Side-chain replacements in a minibinder directed at a single-stranded DNA-binding protein

The target is a single-stranded DNA-binding protein from Terriglobia, or possibly one domain of it, with the sequence: MLGLNNVQIIGNLGGAPDMKFLNDGKSHVVNFSVAVNERWKNRDGEPQERTTWLRVAAFNGIGQACAEHLSCGDGVYVEGRLQVREYEDKAGNARTSVEVVASKVRFLGRGNNHSEEKRPVPGQPKAKREQPLEPPMNESGTDSDVPF

The starting design is a helical minibinder of 93 residues: SILKRKIKRNLKKAIKVAKKKPEFKKQRKKVEKIDKELASFNLRNLKKALKKMEKIAKEGRKIRKKYPSKDSDDIVNLLYIVIFFLKALIKSQ

The two are predicted to dock like this:
């Protein structure tokens, strides 16, 4: 039986999409991050919030649409497959990268605020600095792994 | 237009990075000339700029191969970003 690998996310872009060209300019990948916000109440009825940051890679036609239409802060629906890769960072440490490779993208419109307004990330503790200090992969972690 | 702004922004970025790399001096000067010529975004100028940019990108790939670095990768990538948006703008005419 063939497996199923499908991820669906809705969230807001953390920054402008980044384009990288491959195969002497014949193909490209567009990368961006999506903040997925969740809210719930714990056993004591206290409101909780969590933001999950997911990296998205979009290739060729889908990537083109993303690069042309998306800006920092924009809402997006992304459907695709989860890609998990092992790599070694600059310091020689074993790392795991997790990306959503987009197969479908819908543009959900601009946020109420322009990209320059800072939006607090509730539930992003001081430990976030530790996590971003050692990201799962570098900014161009997909440049060697283009699937064509 | 948005595409015109993206073209200009990425031309300036390419020039900025190329200033750091003497091996790209000739290509930088050619890109600076194209930036000035694209004060008018008519179809003839766009097609002319596209042809020039494609030649510069080919030259840039050869320089990147001879002098590999993050900056040479970035320069070549920026050249292709400009080509991409030029093609998109021409298609929208």
């Amino acid at each position: 039986m063939l497996g199923l690998n499908n991820v669906q996310i809705i969230g807001n872009l953390g920054g402008a999409p980044d384009m990288k060209f491959l195969n002497d300019g014949k193909s490209h990948v567009v990368n961006f991050s999506v903040a997925v916000n969740e809210r719930w109440k714990n056993r004591d009825g206290e409101p909780q919030e969590r933001t999950t940051w997911l990296r998205v890679a979009a290739f060729n036609g889908i990537g083109q649409a993303c690069a042309e239409h998306l800006s920092c802060g924009d809402g997006v629906y992304v459907e695709g497959r989860l890609q998990v890769r092992e790599y070694e960072d600059k310091a020689g440490n074993a790392r795991t990268s997790v990306e959503v490779v987009a197969s479908k993208v819908r543009f959900l419109g601009r946020g109420n605020n322009h990209s320059e307004e800072k939006r607090p990330v509730p539930g992003q503790p001081k430990a976030k600095r530790e996590q971003p200090l050692e990201p799962p992969m570098n900014e161009s972690g997909t440049d060697s792994d283009v699937p064509f | 237009s948005i595409l015109k702004r993206k073209i200009k922004r990425n031309l300036k970025k390419a020039i900025k990075v190329a200033k750091k790399k003497p091996e790209f001096k000739k290509q930088r000067k050619k890109v600076e000339k194209i930036d000035k010529e694209l004060a008018s975004f008519n179809l003839r100028n766009l097609k002319k700029a596209l042809k020039k940019m494609e030649k510069i990108a080919k030259e840039g790939r050869k320089i990147r191969k001879k002098y590999p670095s993050k900056d040479s990768d970035d320069i070549v990538n920026l050249l292709y970003i400009v080509i991409f948006f030029l093609k998109a703008l021409i298609k929208s005419q």

The site on the target has two parts. One comprises the strand residues M19, K20, F21 and H28, with the loop residues P17, D24 and G25. The other comprises the helical residues Q64, A67, E68 and H69, followed by L70 and S71 in a loop. The binder meets this surface mainly through helix 4, with help from helices 1 and 3. All structures and outcomes here are computed, each effect coming from a comparison of predicted interfaces rather than from measurement. Replacements are always in the binder, and each round modifies the running best, initially the starting design.

1. The first round makes N77E and Y80W in helix 4. N77 hydrogen-bonds to the target backbone at M19 and F21 and rests against K20, while Y80 lies on the target's F21, D24 and G25 and bonds to the D24 backbone. The predicted verdict is strongly destabilizing for binding. No reliable pose emerges. Glutamate cannot donate hydrogen bonds as an amide does, and tryptophan lacks the tyrosine hydroxyl, so either could be responsible.

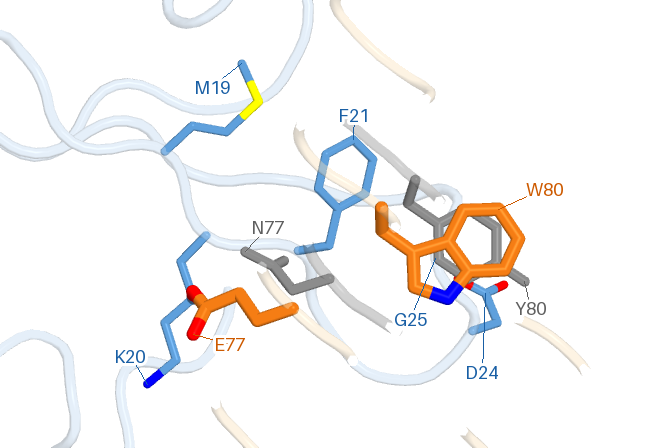
N77E and Y80W beside target M19, K20, F21, D24 and G25, with old side chains in gray, new ones in orange and target residues in blue. Only one of the repeated predictions is pictured each time, with dashes for its possible hydrogen bonds; only those that persist from model to model count as bonds in the text.

2. K6L removes a helix 1 lysine that bonds to the backbone of target A67, and F84L replaces a helix 4 ring lying against target M19, F21 and Q64. Predicted binding deteriorates sharply, and the binder cannot be placed with confidence. Leucine has no side-chain donor to offer at position 6 and probably covers less surface at position 84.

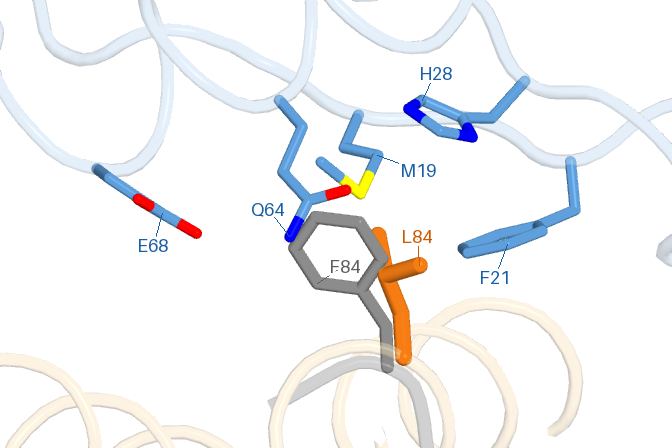
F84L near target M19, F21 and Q64.

3. Y80E and F84Y alter both aromatic residues that lie on target F21. If tested, this variant should come out far behind the running best. Its pose is uncertain. Glutamate gives up a ring and would bring negative charge near target D24, while tyrosine adds a hydroxyl that may be hard to accommodate.

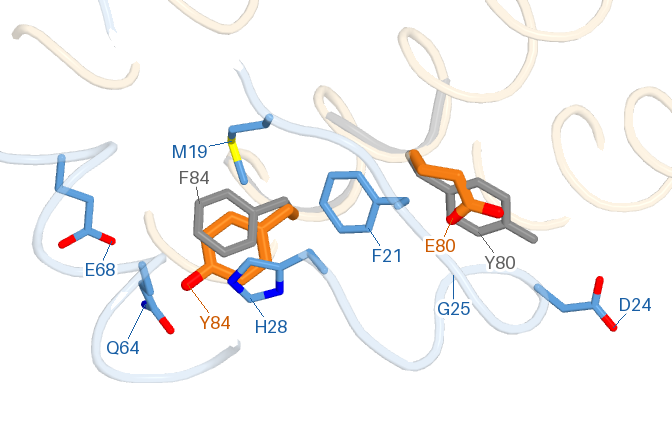
Y80E and F84Y, laid onto the earlier pose, with target M19, F21, D24 and Q64.

4. K6S shortens the lysine that reaches the backbone of target A67, and R61E reverses the charge of a helix 3 arginine that forms a salt bridge with target D24. The pair is predicted to destabilize binding severely, leaving no dependable pose. Serine is probably too short for the backbone bond, and glutamate would be expected to repel D24.

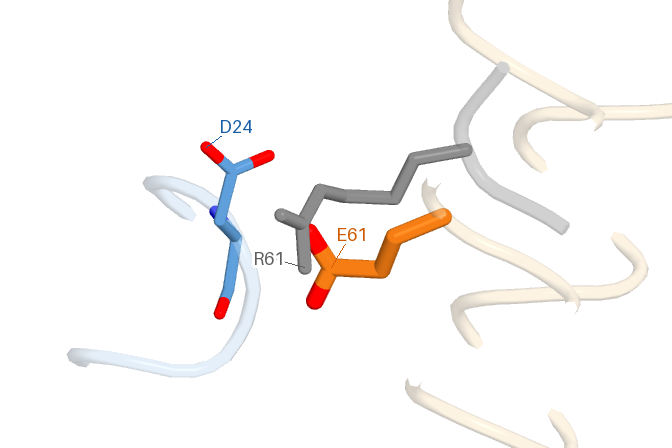
R61E beside target D24.

5. K6H puts an imidazole in place of the lysine bonded to target A67, and I81V trims a helix 4 residue touching target M19 and F21. Modelled binding becomes much poorer, with no trustworthy arrangement of the chains. Histidine is shorter than lysine and mostly uncharged, which may explain this, although the valine's share is unknown.

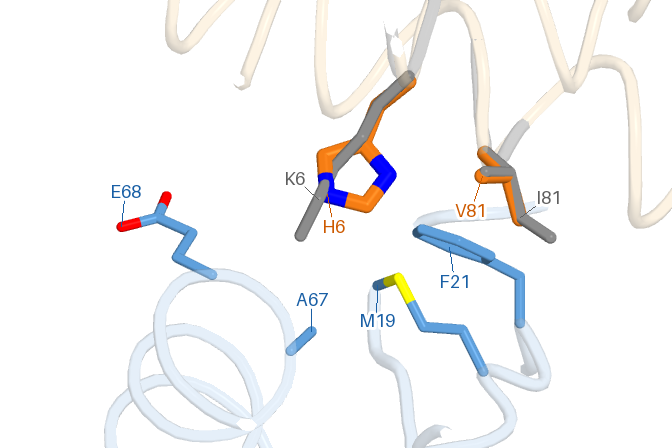
K6H and I81V, laid onto the earlier pose, with target M19, F21, A67 and E68.

6. N77L replaces the amide bonded to the target strand, and F84Y again adds a hydroxyl to the ring on target M19, F21 and Q64. The variant is expected to fall well short of the running best. It finds no convincing pose. Leucine resembles asparagine in size but cannot make its hydrogen bonds; since F84Y also features in round 3, the tyrosine is equally suspect.

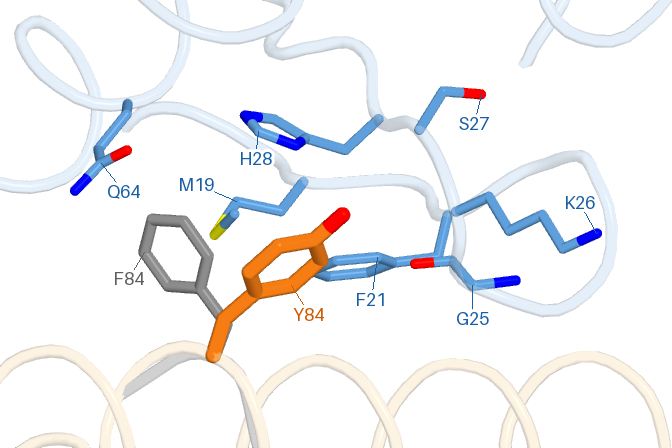
F84Y, laid onto the earlier pose, near target M19, F21, H28 and Q64.

7. I2L in helix 1 and D74K in helix 4 change residues with no consistent target contact. The computed verdict is stabilizing for binding, and the variant becomes the running best. L2 now rests on target H69, while K74 makes no lasting contact. Leucine, which branches farther from the backbone than isoleucine, may reach the histidine more easily, but the charge reversal could also contribute.

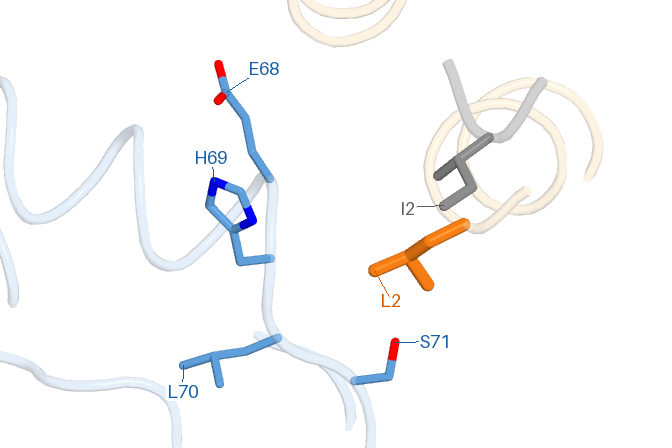
I2L near target E68, H69, L70 and S71.

8. L79I changes a helix 4 residue that makes no regular contact with the target, and I81S shrinks the side chain lying on target M19 and F21. Predicted binding improves, and both replacements are carried forward. I79 remains out of contact, and S81 only grazes M19 and F21. These contacts do not explain the gain, though less bulk at position 81 might let the helix settle better.

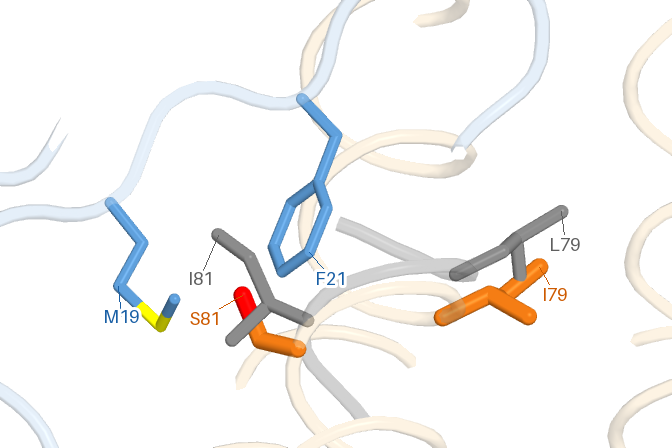
I81S and L79I, with target M19 and F21.

9. R64K exchanges basic residues at a helix 3 position without persistent target contact, and S81A removes the hydroxyl from the serine grazing target M19 and F21. In a test, this design should come out ahead, and it becomes the running best. Binder K64 forms no lasting contact, but A81 sits against target F21. A small, nonpolar, helix-favoring residue plausibly suits this spot, although its effect is not isolated.

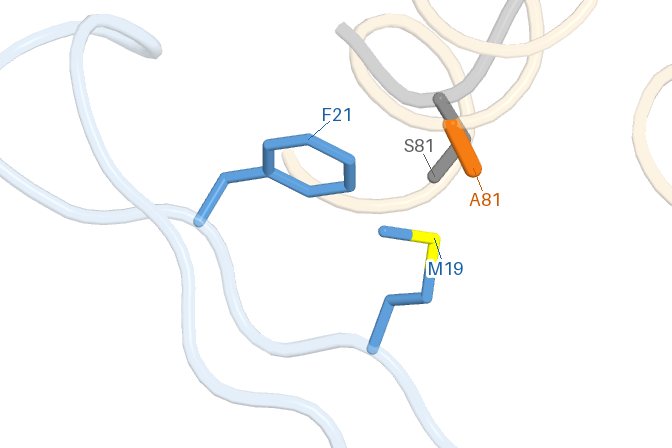
S81A beside target M19 and F21.

10. L2S and K6N both fall in helix 1, where L2 touches target H69 and K6 now bonds to the target backbone at both A67 and L70. The prediction is a large destabilization of binding. The binder shifts: S2 merely brushes target E68, N6 has no stable partner, and binder F84 loses a contact it had acquired with E68. The shorter side chains probably cannot hold helix 1 against the end of the target helix.

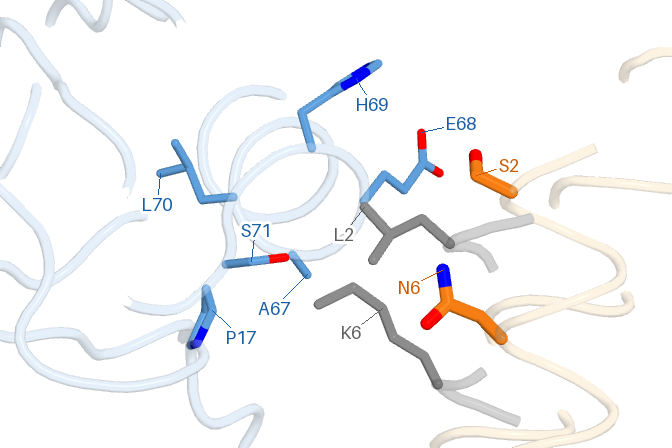
L2S and K6N near target A67, E68, H69 and L70.

11. N77Y replaces the amide bonded to the backbone of target M19 and F21, and A81S returns serine to the position facing F21. Binding deteriorates greatly in the model, and no clear pose is found. Because serine is tolerated in round 8, the tyrosine is the likelier cause, its ring presumably unable to reproduce the close bonding of asparagine.

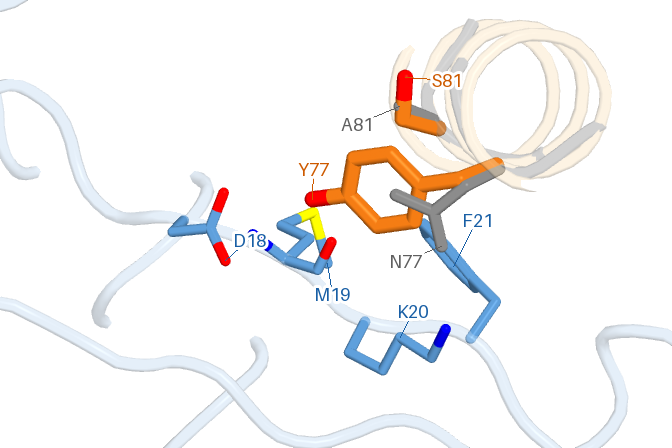
N77Y and A81S, laid onto the earlier pose, with target M19, K20 and F21.

12. A81I restores the original residue in place of the alanine on target F21, and L89A shortens a helix 4 leucine with no regular target contact. This variant should finish far behind the running best. I81 touches target M19 and F21 again, but binder L3 loses its contact with target E68, and the salt bridge from binder R61 to target D24 disappears. The extra bulk may disturb the binder's seating, or L89A may weaken its fold.

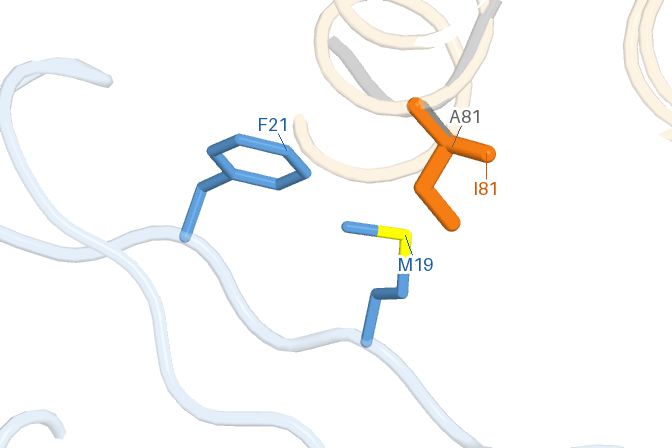
A81I beside target M19 and F21.

13. L2I and L3M replace the helix 1 leucines resting on target H69 and E68, respectively. The computed effect on binding is destabilizing. I2 only skims target E68 and S71, and M3 holds no contact. Both new residues are hydrophobic, so the shape of leucine seems to matter here, in agreement with round 7.

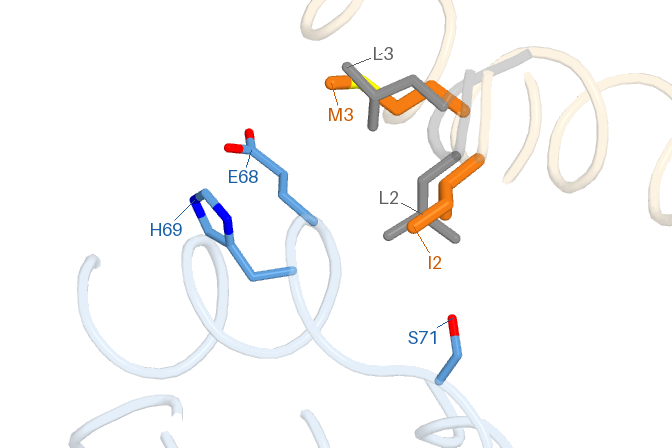
L2I and L3M near target E68, H69 and S71.

14. K16R changes a helix 1 residue without sustained target contact, and F84M replaces the ring that now spans target M19, F21, Q64, A67 and E68. Predicted binding worsens markedly. R16 remains out of contact, and M84 keeps M19, F21 and Q64 but misses A67 and E68. The pose moves, bringing binder F85 onto E68, while N77 loses its bond to M19 and A81 leaves F21. A flexible chain probably cannot join the two parts of the site as a flat ring does.

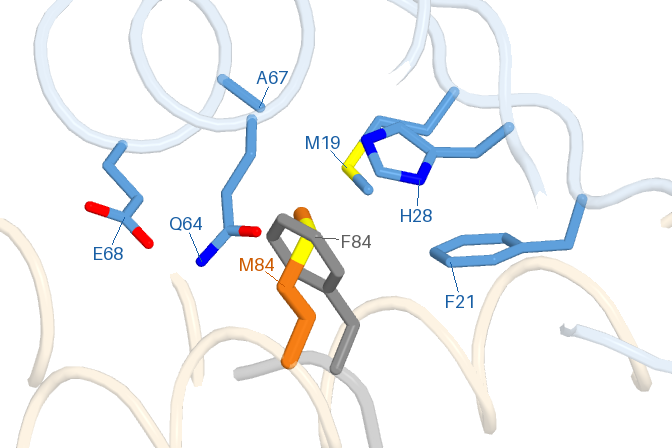
F84M among target M19, F21, Q64, A67 and E68.

15. K6L removes the amine bonded to target A67 and L70, and R9I replaces a helix 1 arginine with no consistent target partner. If tested, the variant is expected to trail the running best by a wide margin. Its placement is unreliable, as with K6L in round 2. Backbone carbonyls at the end of a helix favor a positively charged donor, so loss of the lysine is the likelier explanation.

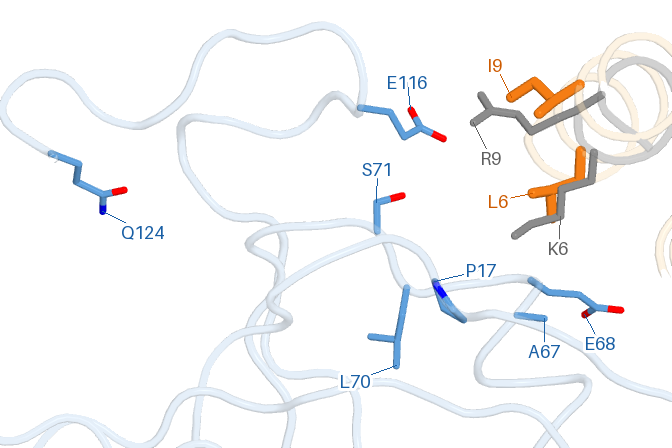
K6L and R9I, with target P17, A67, E68 and L70.

16. Y80D and F84R put charges in place of the tyrosine on target F21, D24 and G25 and the phenylalanine spanning the target strand and helix. The predicted verdict is heavily destabilizing for binding. No credible pose results. Both rings around F21 are gone, and burying charges against this largely nonpolar patch is probably costly.

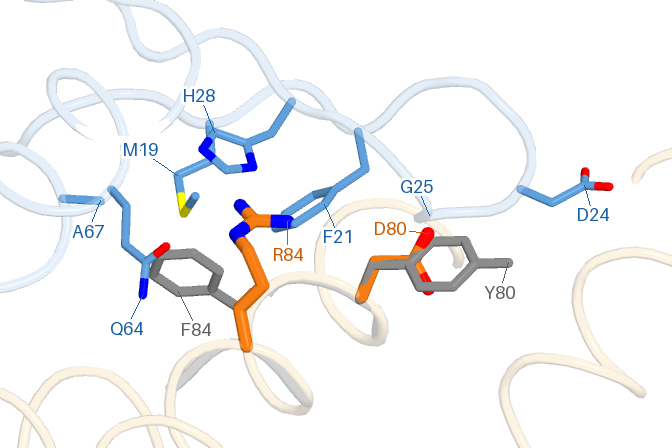
Y80D and F84R, laid onto the earlier pose, with target M19, F21, D24 and Q64.

17. K6W replaces the lysine bonded to target A67 and L70, and A81L enlarges the alanine against target F21. Modelled binding declines steeply, and the binder's position is left undetermined. Tryptophan is an unlikely substitute for a slender, charged donor, and leucine may crowd F21, but the two effects cannot be separated.

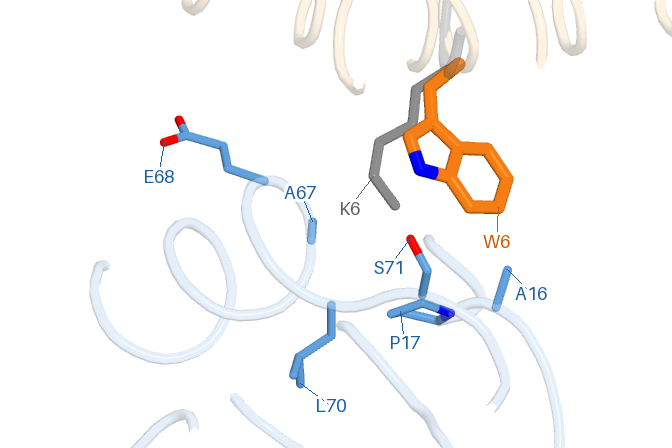
K6W, laid onto the earlier pose, near target P17, A67 and L70.

18. K21E reverses a charge in a binder loop, and G60A adds a methyl group in helix 3; neither original residue keeps contact with the target. The variant should come out about level with the running best, which is retained. Neither new residue engages the target, which probably accounts for the lack of effect.

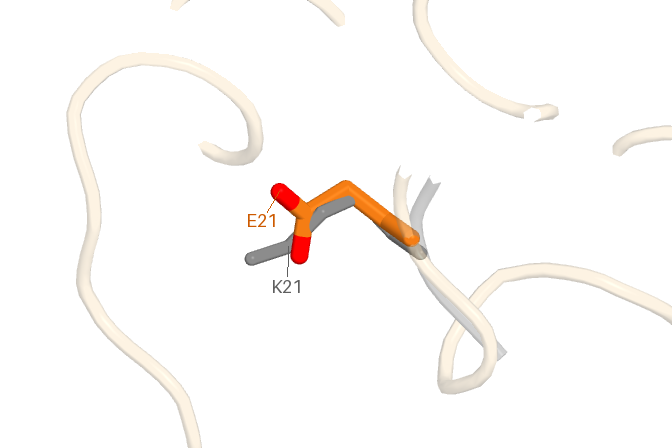
K21E, with no target residue near enough to be drawn.

The best design overall is that of round 9, which differs from the start by I2L, R64K, D74K, L79I and I81A. Its interface is modelled with confidence, and it is predicted to bind far better than the starting design. Its sequence is: SLLKRKIKRNLKKAIKVAKKKPEFKKQRKKVEKIDKELASFNLRNLKKALKKMEKIAKEGRKIKKKYPSKDSDKIVNLIYAVIFFLKALIKSQ

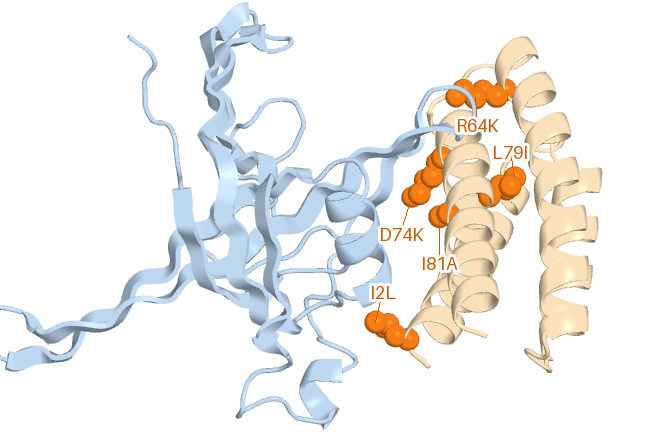
The whole final complex, with the target in pale blue, the binder in pale orange and side chains that differ from the start as orange spheres.

Since every round pairs two replacements, the preferences at individual positions remain inferences. The predictions favor a binder that covers target M19 and F21 with a nonpolar, aromatic surface: Y80 reaching toward the D24 loop, F84 bridging to the target helix, and F85 lying on M19 and A67. Among these rings, position 81 appears best kept small, preferably alanine. Three polar binder residues surround this core. N77 bonds to the target strand backbone, K6 bonds to the backbone of A67 and L70, and R61 pairs with D24. At the edge, binder L2 rests on target H69, and L3 and A88 on E68.

The predictions disfavor every tested substitute for binder K6, N77, Y80 and F84, even conservative ones. They also argue against acidic residues facing target D24, renewed bulk at binder position 81, and exchanging the leucines at positions 2 and 3 for side chains of another shape.